The target is a DUF3572 family protein from Rhizobiaceae, and the sequence used here may be just one domain of it. The site is the end of a helix and the loop that follows, and the binder is a 126-residue nanobody.

Target sequence: MNDNDRIGAEISRVMNDARNDNAPVQVNDLVAALALRFQLDALIIEQMIIDEATIGGIALEFGNRHN

Starting nanobody: QVQLVESGGGLVQAGDSLRLSCAASGRTDSTAAMAWFRQAPGKEREFVAAIMQYSGNTYYADSVRGRFTISKDNAKNTVNLRMNSLKSEDTAIYYCAAIDKYTTSGRFEPAGVSYWGQGTQVTVSS

Modelled complex:
Amino acid sequence: MNDNDRIGAEISRVMNDARNDNAPVQVNDLVAALALRFQLDALIIEQMIIDEATIGGIALEFGNRHN
Amino acid sequence: QVQLVESGGGLVQAGDSLRLSCAASGRTDSTAAMAWFRQAPGKEREFVAAIMQYSGNTYYADSVRGRFTISKDNAKNTVNLRMNSLKSEDTAIYYCAAIDKYTTSGRFEPAGVSYWGQGTQVTVSS
């Protein structure tokens, strides 16, 4: 199981938890944790998170970003 | 702002094929997915197909799986829907939709769409 599969599995787990808790995913926190753990580009991880959340209909929180 | 313009609708016979196109313009940097929805007379707007911005993965409603294909052309900034084996049940106004990463709500629900096109009519006669 390569790192991309492991990251995908972790994101899916977080999305399932968010769905069950009816709470948004805190994107910046999750990106920081996964980027550190897997030593992968934060932008790539953010894109993976957005993709999974959009598929699952999970709300995302980006902190104080305006975009 | 994102502007969406559909084209390619028309009147066809059952069993025919048709290709819809959607030209996207404006600020698309926050777009997470592009999608097609449709609305038949007397019914609510329903999801047809989606293509994810970053992965390119595609998703389809059960009623069109295997018959419809969504694709994108990044050079032309267009999203296409190829519709094969059309049925009278496919008769509807087809809408191009952009789903913004900030407004995601429900799995491919109309409420989660950030921008809608004007729609293009597809009529399938039996």
């Amino acid at each position: 199981m390569n790192d991309n599969d492991r990251i995908g599995a972790e994101i899916s787990r977080v999305m399932n938890d968010a769905r069950n808790d009816n709470a948004p995913v805190q994107v910046n926190d999750l990106v920081a944790a996964l980027a550190l753990r897997f030593q992968l580009d934060a932008l790539i991880i953010e894109q993976m998170i957005i993709d999974e959340a959009t598929i699952g209909g999970i709300a995302l929180e980006f902190g104080n970003r305006h975009n | 702002q994102v502007q969406l313009v559909e084209s390619g609708g028309g009147l066809v016979q059952a069993g025919d094929s048709l290709r819809l196109s959607c030209a996207a313009s404006g600020r698309t940097d926050s777009t997470a997915a592009m999608a097609w929805f449709r609305q038949a007379p007397g019914k609510e707007r329903e999801f047809v197909a989606a293509i994810m911005q970053y992965s390119g993965n595609t998703y389809y409603a059960d009623s069109v799986r295997g018959r419809f294909t969504i694709s994108k052309d990044n050079a032309k900034n267009t999203v296409n829907l190829r519709m094969n084996s059309l049925k009278s049940e496919d008769t509807a106004i087809y809408y191009c939709a952009a789903i913004d990463k900030y407004t995601t709500s429900g799995r491919f629900e109309p409420a989660g769409v950030s921008y809608w096109g004007q729609g293009t009519q597809v009529t399938v006669s039996s």

At the outset, the binder's CDR2 loop lies along the target's helix at Gln47, Ile50, Asp51, Thr54 and Ile55, while CDR3 also reaches the target's Glu46 and Phe62. Numbering is sequential along each chain and follows no antibody scheme.

Every structure here, and every gain, loss or lack of change, is computed rather than measured. Each step makes replacements in the binder and is compared with the reference, the best design up to that point.

## Step 1

Problem: What follows from changing alanine 33 to histidine in CDR1 and arginine 107 to aspartate in CDR3?

Solution: Predicted affinity falls. Ala33 grazed the target's Thr54 and Arg107 lay against its Ile55, but the variant cannot be placed reliably. Histidine may crowd the first spot, or aspartate may be a poor neighbour for isoleucine. The starting design remains the reference.

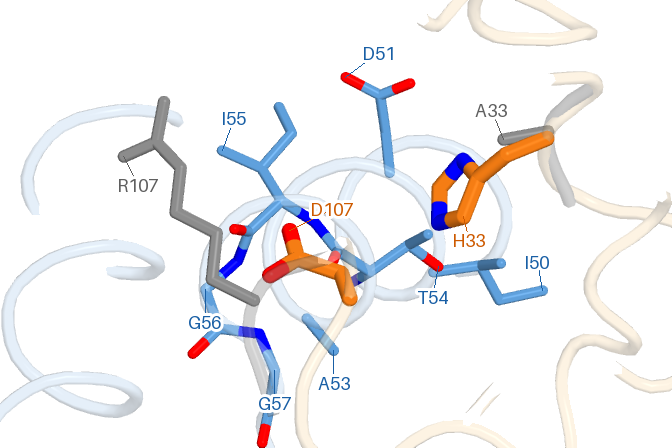
Alanine 33 to histidine and arginine 107 to aspartate near Thr54 and Ile55, with old side chains gray, new ones orange and target residues blue. In every panel, a dashed line is a polar contact in that particular model; a bond that most other predictions lack is treated as absent in the text.

## Step 2

Problem: How does the design fare with alanine 33 to aspartate alone?

Solution: It falls in predicted affinity, and the replacement is dropped. The light touch on the target's Thr54 gives way to an uncertain binding mode. Aspartate and histidine are both larger and more polar than alanine, so this position may favor a small, nonpolar side chain.

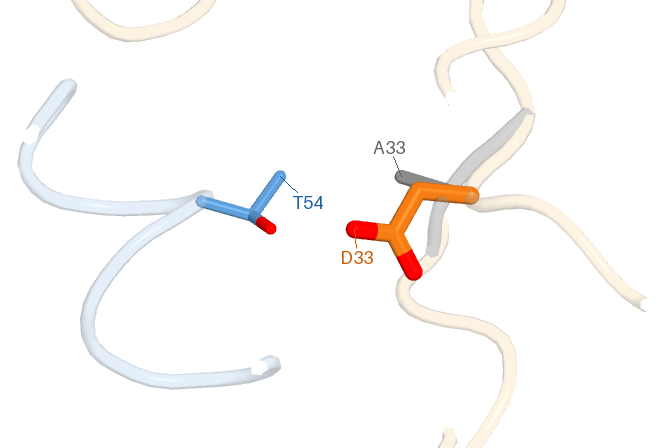
Alanine 33 to aspartate beside the target's Thr54.

## Step 3

Problem: In CDR2, what is the effect of tyrosine 54 to leucine?

Solution: Predicted affinity falls, so tyrosine stays. Its ring rested on the target's Gln47 and Ile50, whereas the leucine variant has no dependable pose. Leucine is hydrophobic too, but may lack the breadth to cover both residues.

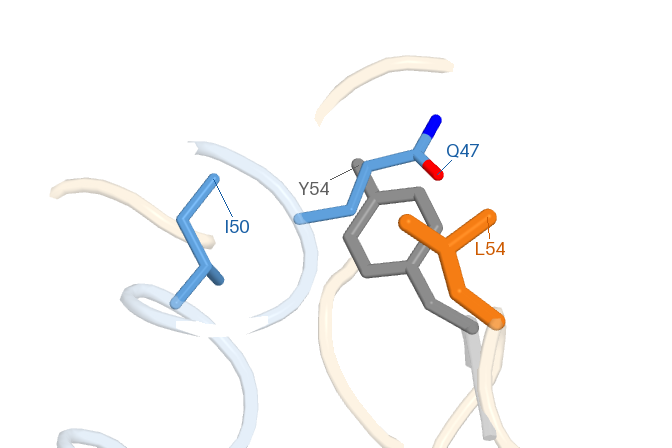
Tyrosine 54 to leucine, with the target's Gln47 and Ile50.

## Step 4

Problem: Take methionine 52 to tyrosine in CDR2 and arginine 107 to threonine in CDR3. What happens?

Solution: The pair brings a fall in predicted affinity and is discarded. Met52 fitted against the target's Asp51, Thr54 and Ile55, and Arg107 against Ile55. No convincing complex emerges for the variant. A rigid ring may not fit where methionine bends, though the shorter threonine could equally be responsible.

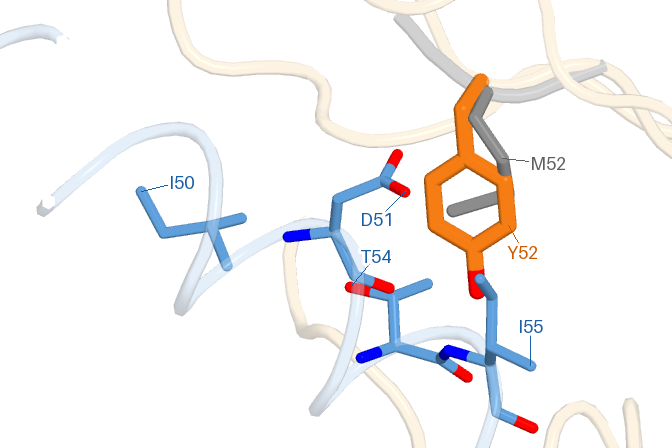
Methionine 52 to tyrosine among the target's Asp51, Thr54 and Ile55.

## Step 5

Problem: What comes of tyrosine 54 to threonine in CDR2 with phenylalanine 108 to valine in CDR3?

Solution: Predicted affinity falls, and the reference stands. Tyr54 covered the target's Gln47 and Ile50, while Phe108 only skimmed Thr54 and Ile55. With both rings gone, the binder's placement is uncertain. This agrees with step 3, although the valine may contribute.

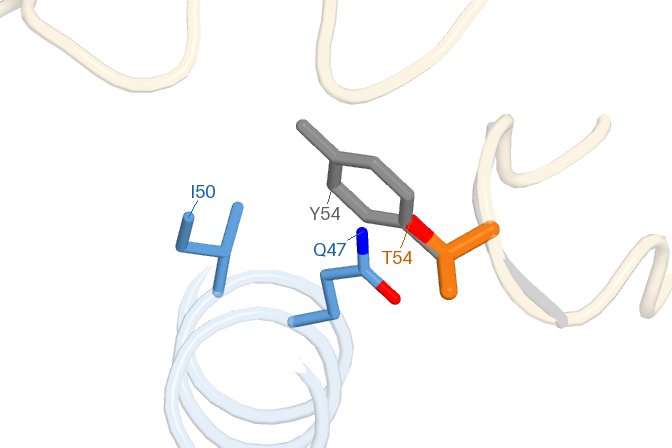
Tyrosine 54 to threonine next to the target's Gln47 and Ile50.

## Step 6

Problem: How does arginine 107 to methionine, alone in CDR3, affect the design?

Solution: Predicted affinity rises sharply, and this variant becomes the reference. Arginine leaned on the target's Ile55. Methionine lies against both Thr54 and Ile55, and its backbone hydrogen-bonds to the backbone of Thr54, although the binder's Thr104 loses contact with that residue. A long, uncharged side chain probably suits this largely nonpolar patch and lets the loop settle closer.

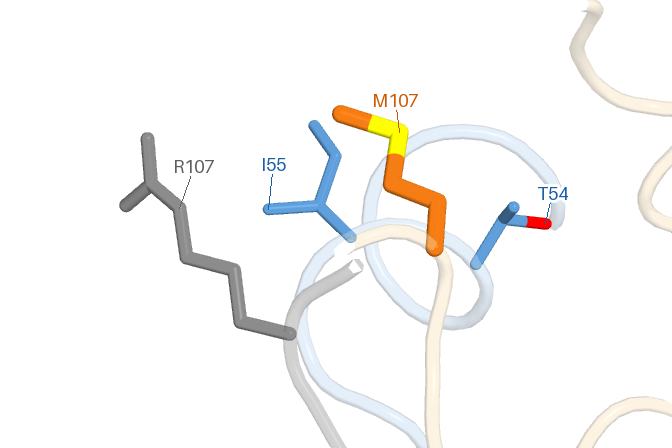
Arginine 107 to methionine at the target's Thr54 and Ile55.

## Step 7

Problem: Next door in CDR3, what does glycine 106 to serine do?

Solution: Predicted affinity falls, and the reference keeps glycine. Gly106 brushed the target's Thr54, Ile55 and Gly57, while serine brushes only Ile55 and Gly57. In this version of the loop, its hydroxyl seems to take up room without finding a partner on the target.

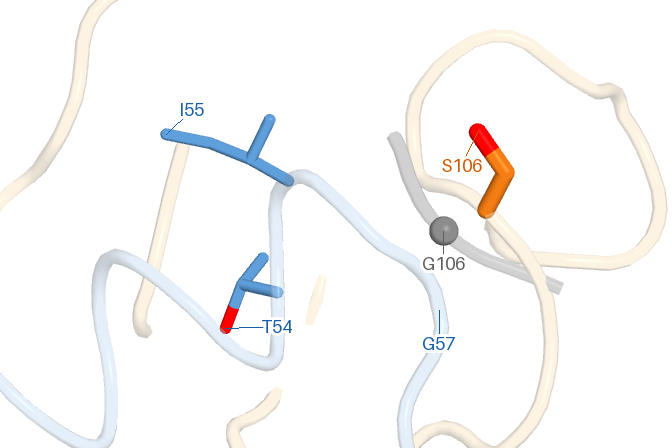
Glycine 106 to serine near the target's Thr54, Ile55 and Gly57.

## Step 8

Problem: What results from threonine 104 to isoleucine and phenylalanine 108 to tyrosine, both in CDR3?

Solution: There is a large fall in predicted affinity, so neither is kept. In the reference, Thr104 sits against the target's Ala59 and Phe108 against Ile55. The variant finds no trustworthy pose. Added bulk at 104 or a buried hydroxyl at 108 could be the cause.

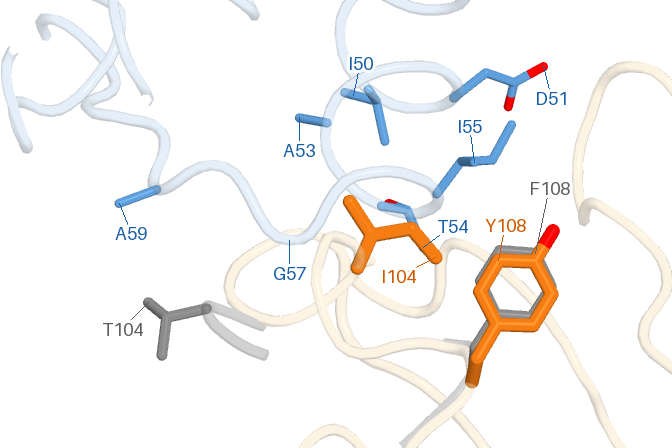
Threonine 104 to isoleucine and phenylalanine 108 to tyrosine, with the target's Thr54, Ile55 and Ala59.

## Step 9

Problem: Combine tyrosine 59 to serine in CDR2 with tyrosine 102 to tryptophan in CDR3. Which way does the prediction go?

Solution: Predicted affinity falls steeply, leaving the reference unchanged. Tyr59 lay against the target's Ile55 and Tyr102 against its Phe62, and the new complex cannot be modelled with confidence. Serine may leave Ile55 uncovered, or tryptophan may be too bulky.

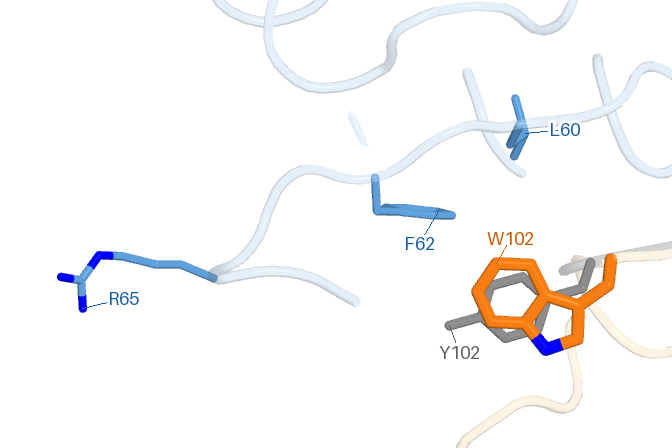
Tyrosine 102 to tryptophan near the target's Leu60 and Phe62.

## Step 10

Problem: What is the outcome of serine 55 to tyrosine in CDR2 plus glycine 106 to histidine in CDR3?

Solution: Predicted affinity falls a long way, and both are dropped. Ser55 hydrogen-bonded to the target's Asp51. Tyr55 bonds to it through the backbone and lies against Asp51 and Glu52, but the binder shifts. His106 loses glycine's light contacts with the target's Thr54, Ile55 and Gly57.

The binder's Tyr54 leaves Ile50 for Ile44 and Met48 and gains a backbone hydrogen bond to Asp51, while its Ala32 leaves Thr54 and its Met52 leaves Ile55. The new contacts apparently do not repay the displacement.

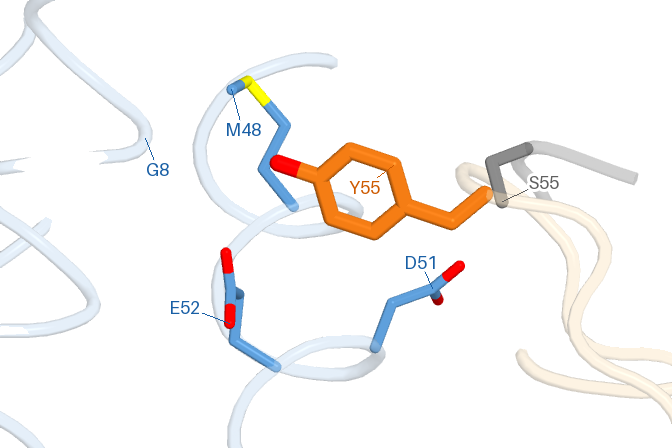
Serine 55 to tyrosine, with the target's Met48, Asp51 and Glu52.

## Step 11

Problem: How does isoleucine 99 to tyrosine, in CDR3, turn out?

Solution: A large fall in predicted affinity rules it out. Ile99 only just reached the target's Thr54, yet with tyrosine no reliable pose is found. A light contact need not mean spare room, and the ring may crowd the target or the binder's own loops.

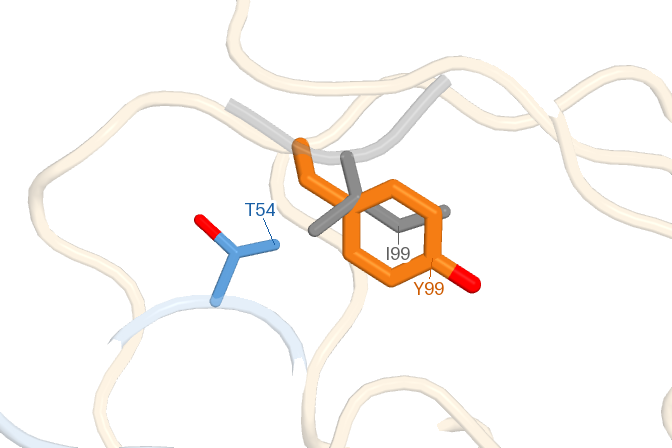
Isoleucine 99 to tyrosine beside the target's Thr54.

## Step 12

Problem: In CDR3, what follows from lysine 101 to serine together with tyrosine 102 to arginine?

Solution: Predicted affinity rises, and both enter the reference. Lys101 lay against the target's Ile50 and Phe62. Ser101 instead rests on Leu60 and forms a hydrogen bond with it, backbone to backbone. Arg102 gives up tyrosine's contact with Phe62 and merely grazes Ala59 and Leu60.

The binder's Thr103 now pairs its backbone with that of the target's Ala59. Its Tyr54 gains a backbone hydrogen bond to Gln47 and its Asn57 bonds to Asp51, though Met52 loses Ile55. Closer backbone pairing may explain the gain, but neither replacement can be credited alone.

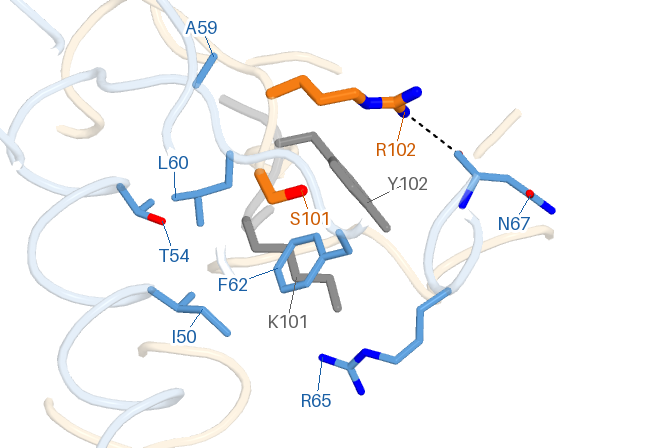
Lysine 101 to serine and tyrosine 102 to arginine along the target's Ala59, Leu60 and Phe62.

## Step 13

Problem: What happens with aspartate 29 to tyrosine in CDR1 and glycine 106 to histidine in CDR3?

Solution: Predicted affinity falls heavily, and the reference holds. Asp29 had no lasting contact with the target, whereas Gly106 skimmed its Thr54 through Gly57. The variant's binding mode is unresolved. Histidine, shared with step 10, is the likelier cause, but is not isolated here.

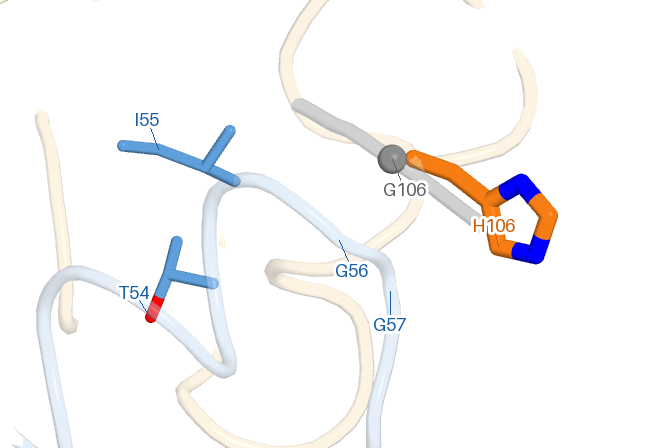
Glycine 106 to histidine by the target's Thr54 through Gly57.

## Step 14

Problem: What is the effect of serine 105 to histidine with glycine 106 to serine, both in CDR3?

Solution: Predicted affinity rises, making this the new reference. His105 touches the target's Thr54 and Gly57 as lightly as serine did. Ser106 turns glycine's glancing contacts into a hydrogen bond to the backbone of the target's Ile55. That bond was absent in step 7, so His105 or the replacements from step 12 may position the serine to make it.

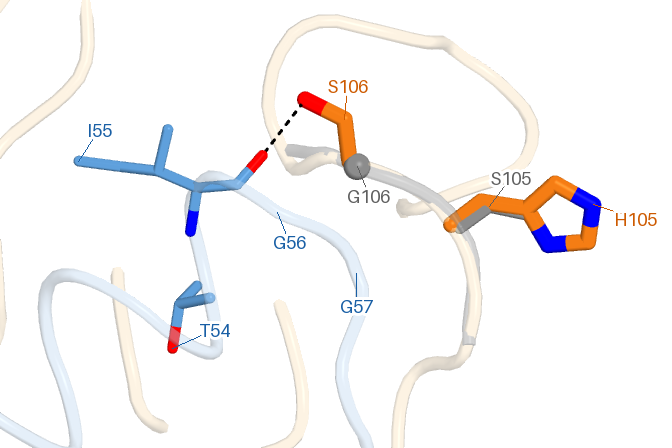
Serine 105 to histidine and glycine 106 to serine near the target's Thr54 through Gly57.

## Step 15

Problem: How does the design respond to serine 106 to histidine in CDR3?

Solution: Predicted affinity falls sharply, so serine stays. Ser106 bonded to the backbone of the target's Ile55, while the histidine variant has no credible pose. This isolates the histidine also present in steps 10 and 13, and suggests the ring is too large for the end of the helix.

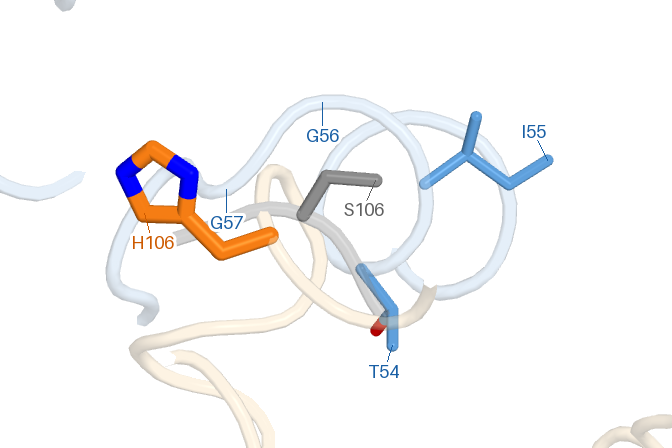
Serine 106 to histidine at the target's Thr54 through Gly57.

## Step 16

Problem: Back in CDR2, what does serine 55 to glutamine do?

Solution: The fall in predicted affinity is large, and glutamine is not kept. Ser55 nestled against the target's Gln47 and hydrogen-bonded to Asp51. Glutamine can donate hydrogen bonds too, yet the binder can no longer be placed with confidence. As with tyrosine in step 10, size may be the obstacle.

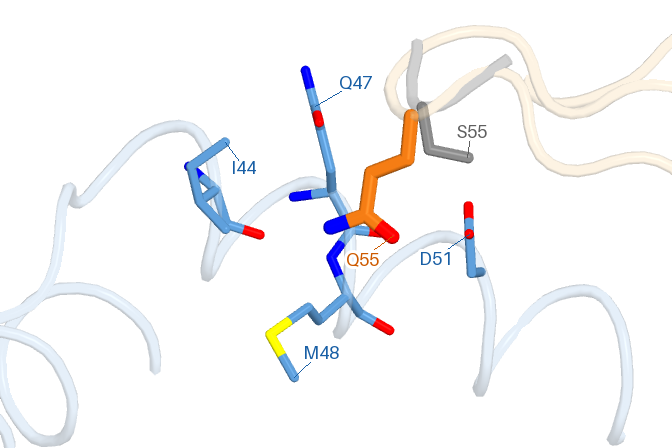
Serine 55 to glutamine near the target's Gln47 and Asp51.

## Step 17

Problem: What comes of tyrosine 59 to glutamate in CDR2 and arginine 102 to glutamine in CDR3?

Solution: Predicted affinity falls, and the pair is set aside. Glu59 only grazes the target's Ile55, which tyrosine covered. Gln102 skims Ala59 and Leu60 as arginine did, plus Glu61, and the binder's Ile99 loses contact with Thr54. Poorer cover of Ile55 is plausible, as is an effect of added negative charge on this acidic target.

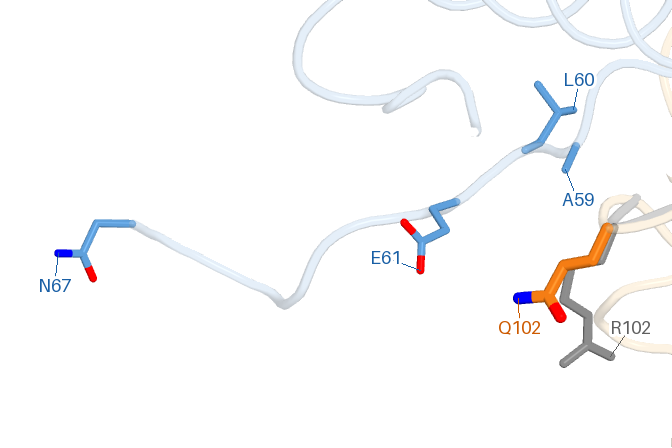
Arginine 102 to glutamine alongside the target's Ala59, Leu60 and Glu61.

## What this target wants

The best design is the reference from step 14, carrying Ser101, Arg102, His105, Ser106 and Met107. Its predicted affinity is far above that of the start, and its interface is modelled with confidence.

Final nanobody: QVQLVESGGGLVQAGDSLRLSCAASGRTDSTAAMAWFRQAPGKEREFVAAIMQYSGNTYYADSVRGRFTISKDNAKNTVNLRMNSLKSEDTAIYYCAAIDSRTTHSMFEPAGVSYWGQGTQVTVSS

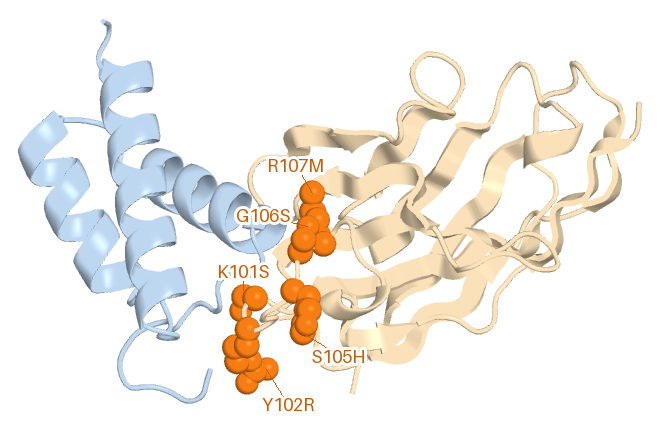
The whole final complex, with the target pale blue, the binder pale orange and side chains that differ from the start as orange spheres.

The predictions favor largely nonpolar cover for the target's Thr54 and Ile55. The binder's Met107 meets both and gives the only gain traced to a single replacement. Its Ala32, Met52 and Ile99 support Thr54, while Tyr59 and Phe108 cover Ile55. Further along the helix, they favor a ring at binder position 54 over the target's Gln47 and Ile50, and compact polar side chains, Ser55 and Asn57, for the target's Asp51.

They also favor a CDR3 that can reach the target's backbone: Ser101 to Leu60, Thr103 to Ala59, Met107 to Thr54 and, given suitable neighbours, Ser106 to Ile55.

Single replacements are predicted to do harm with aspartate at binder position 33, leucine at 54, glutamine at 55, tyrosine at 99 and histidine at 106. Paired replacements hint, less firmly, against removing the ring at 59 or shortening the side chain at 107.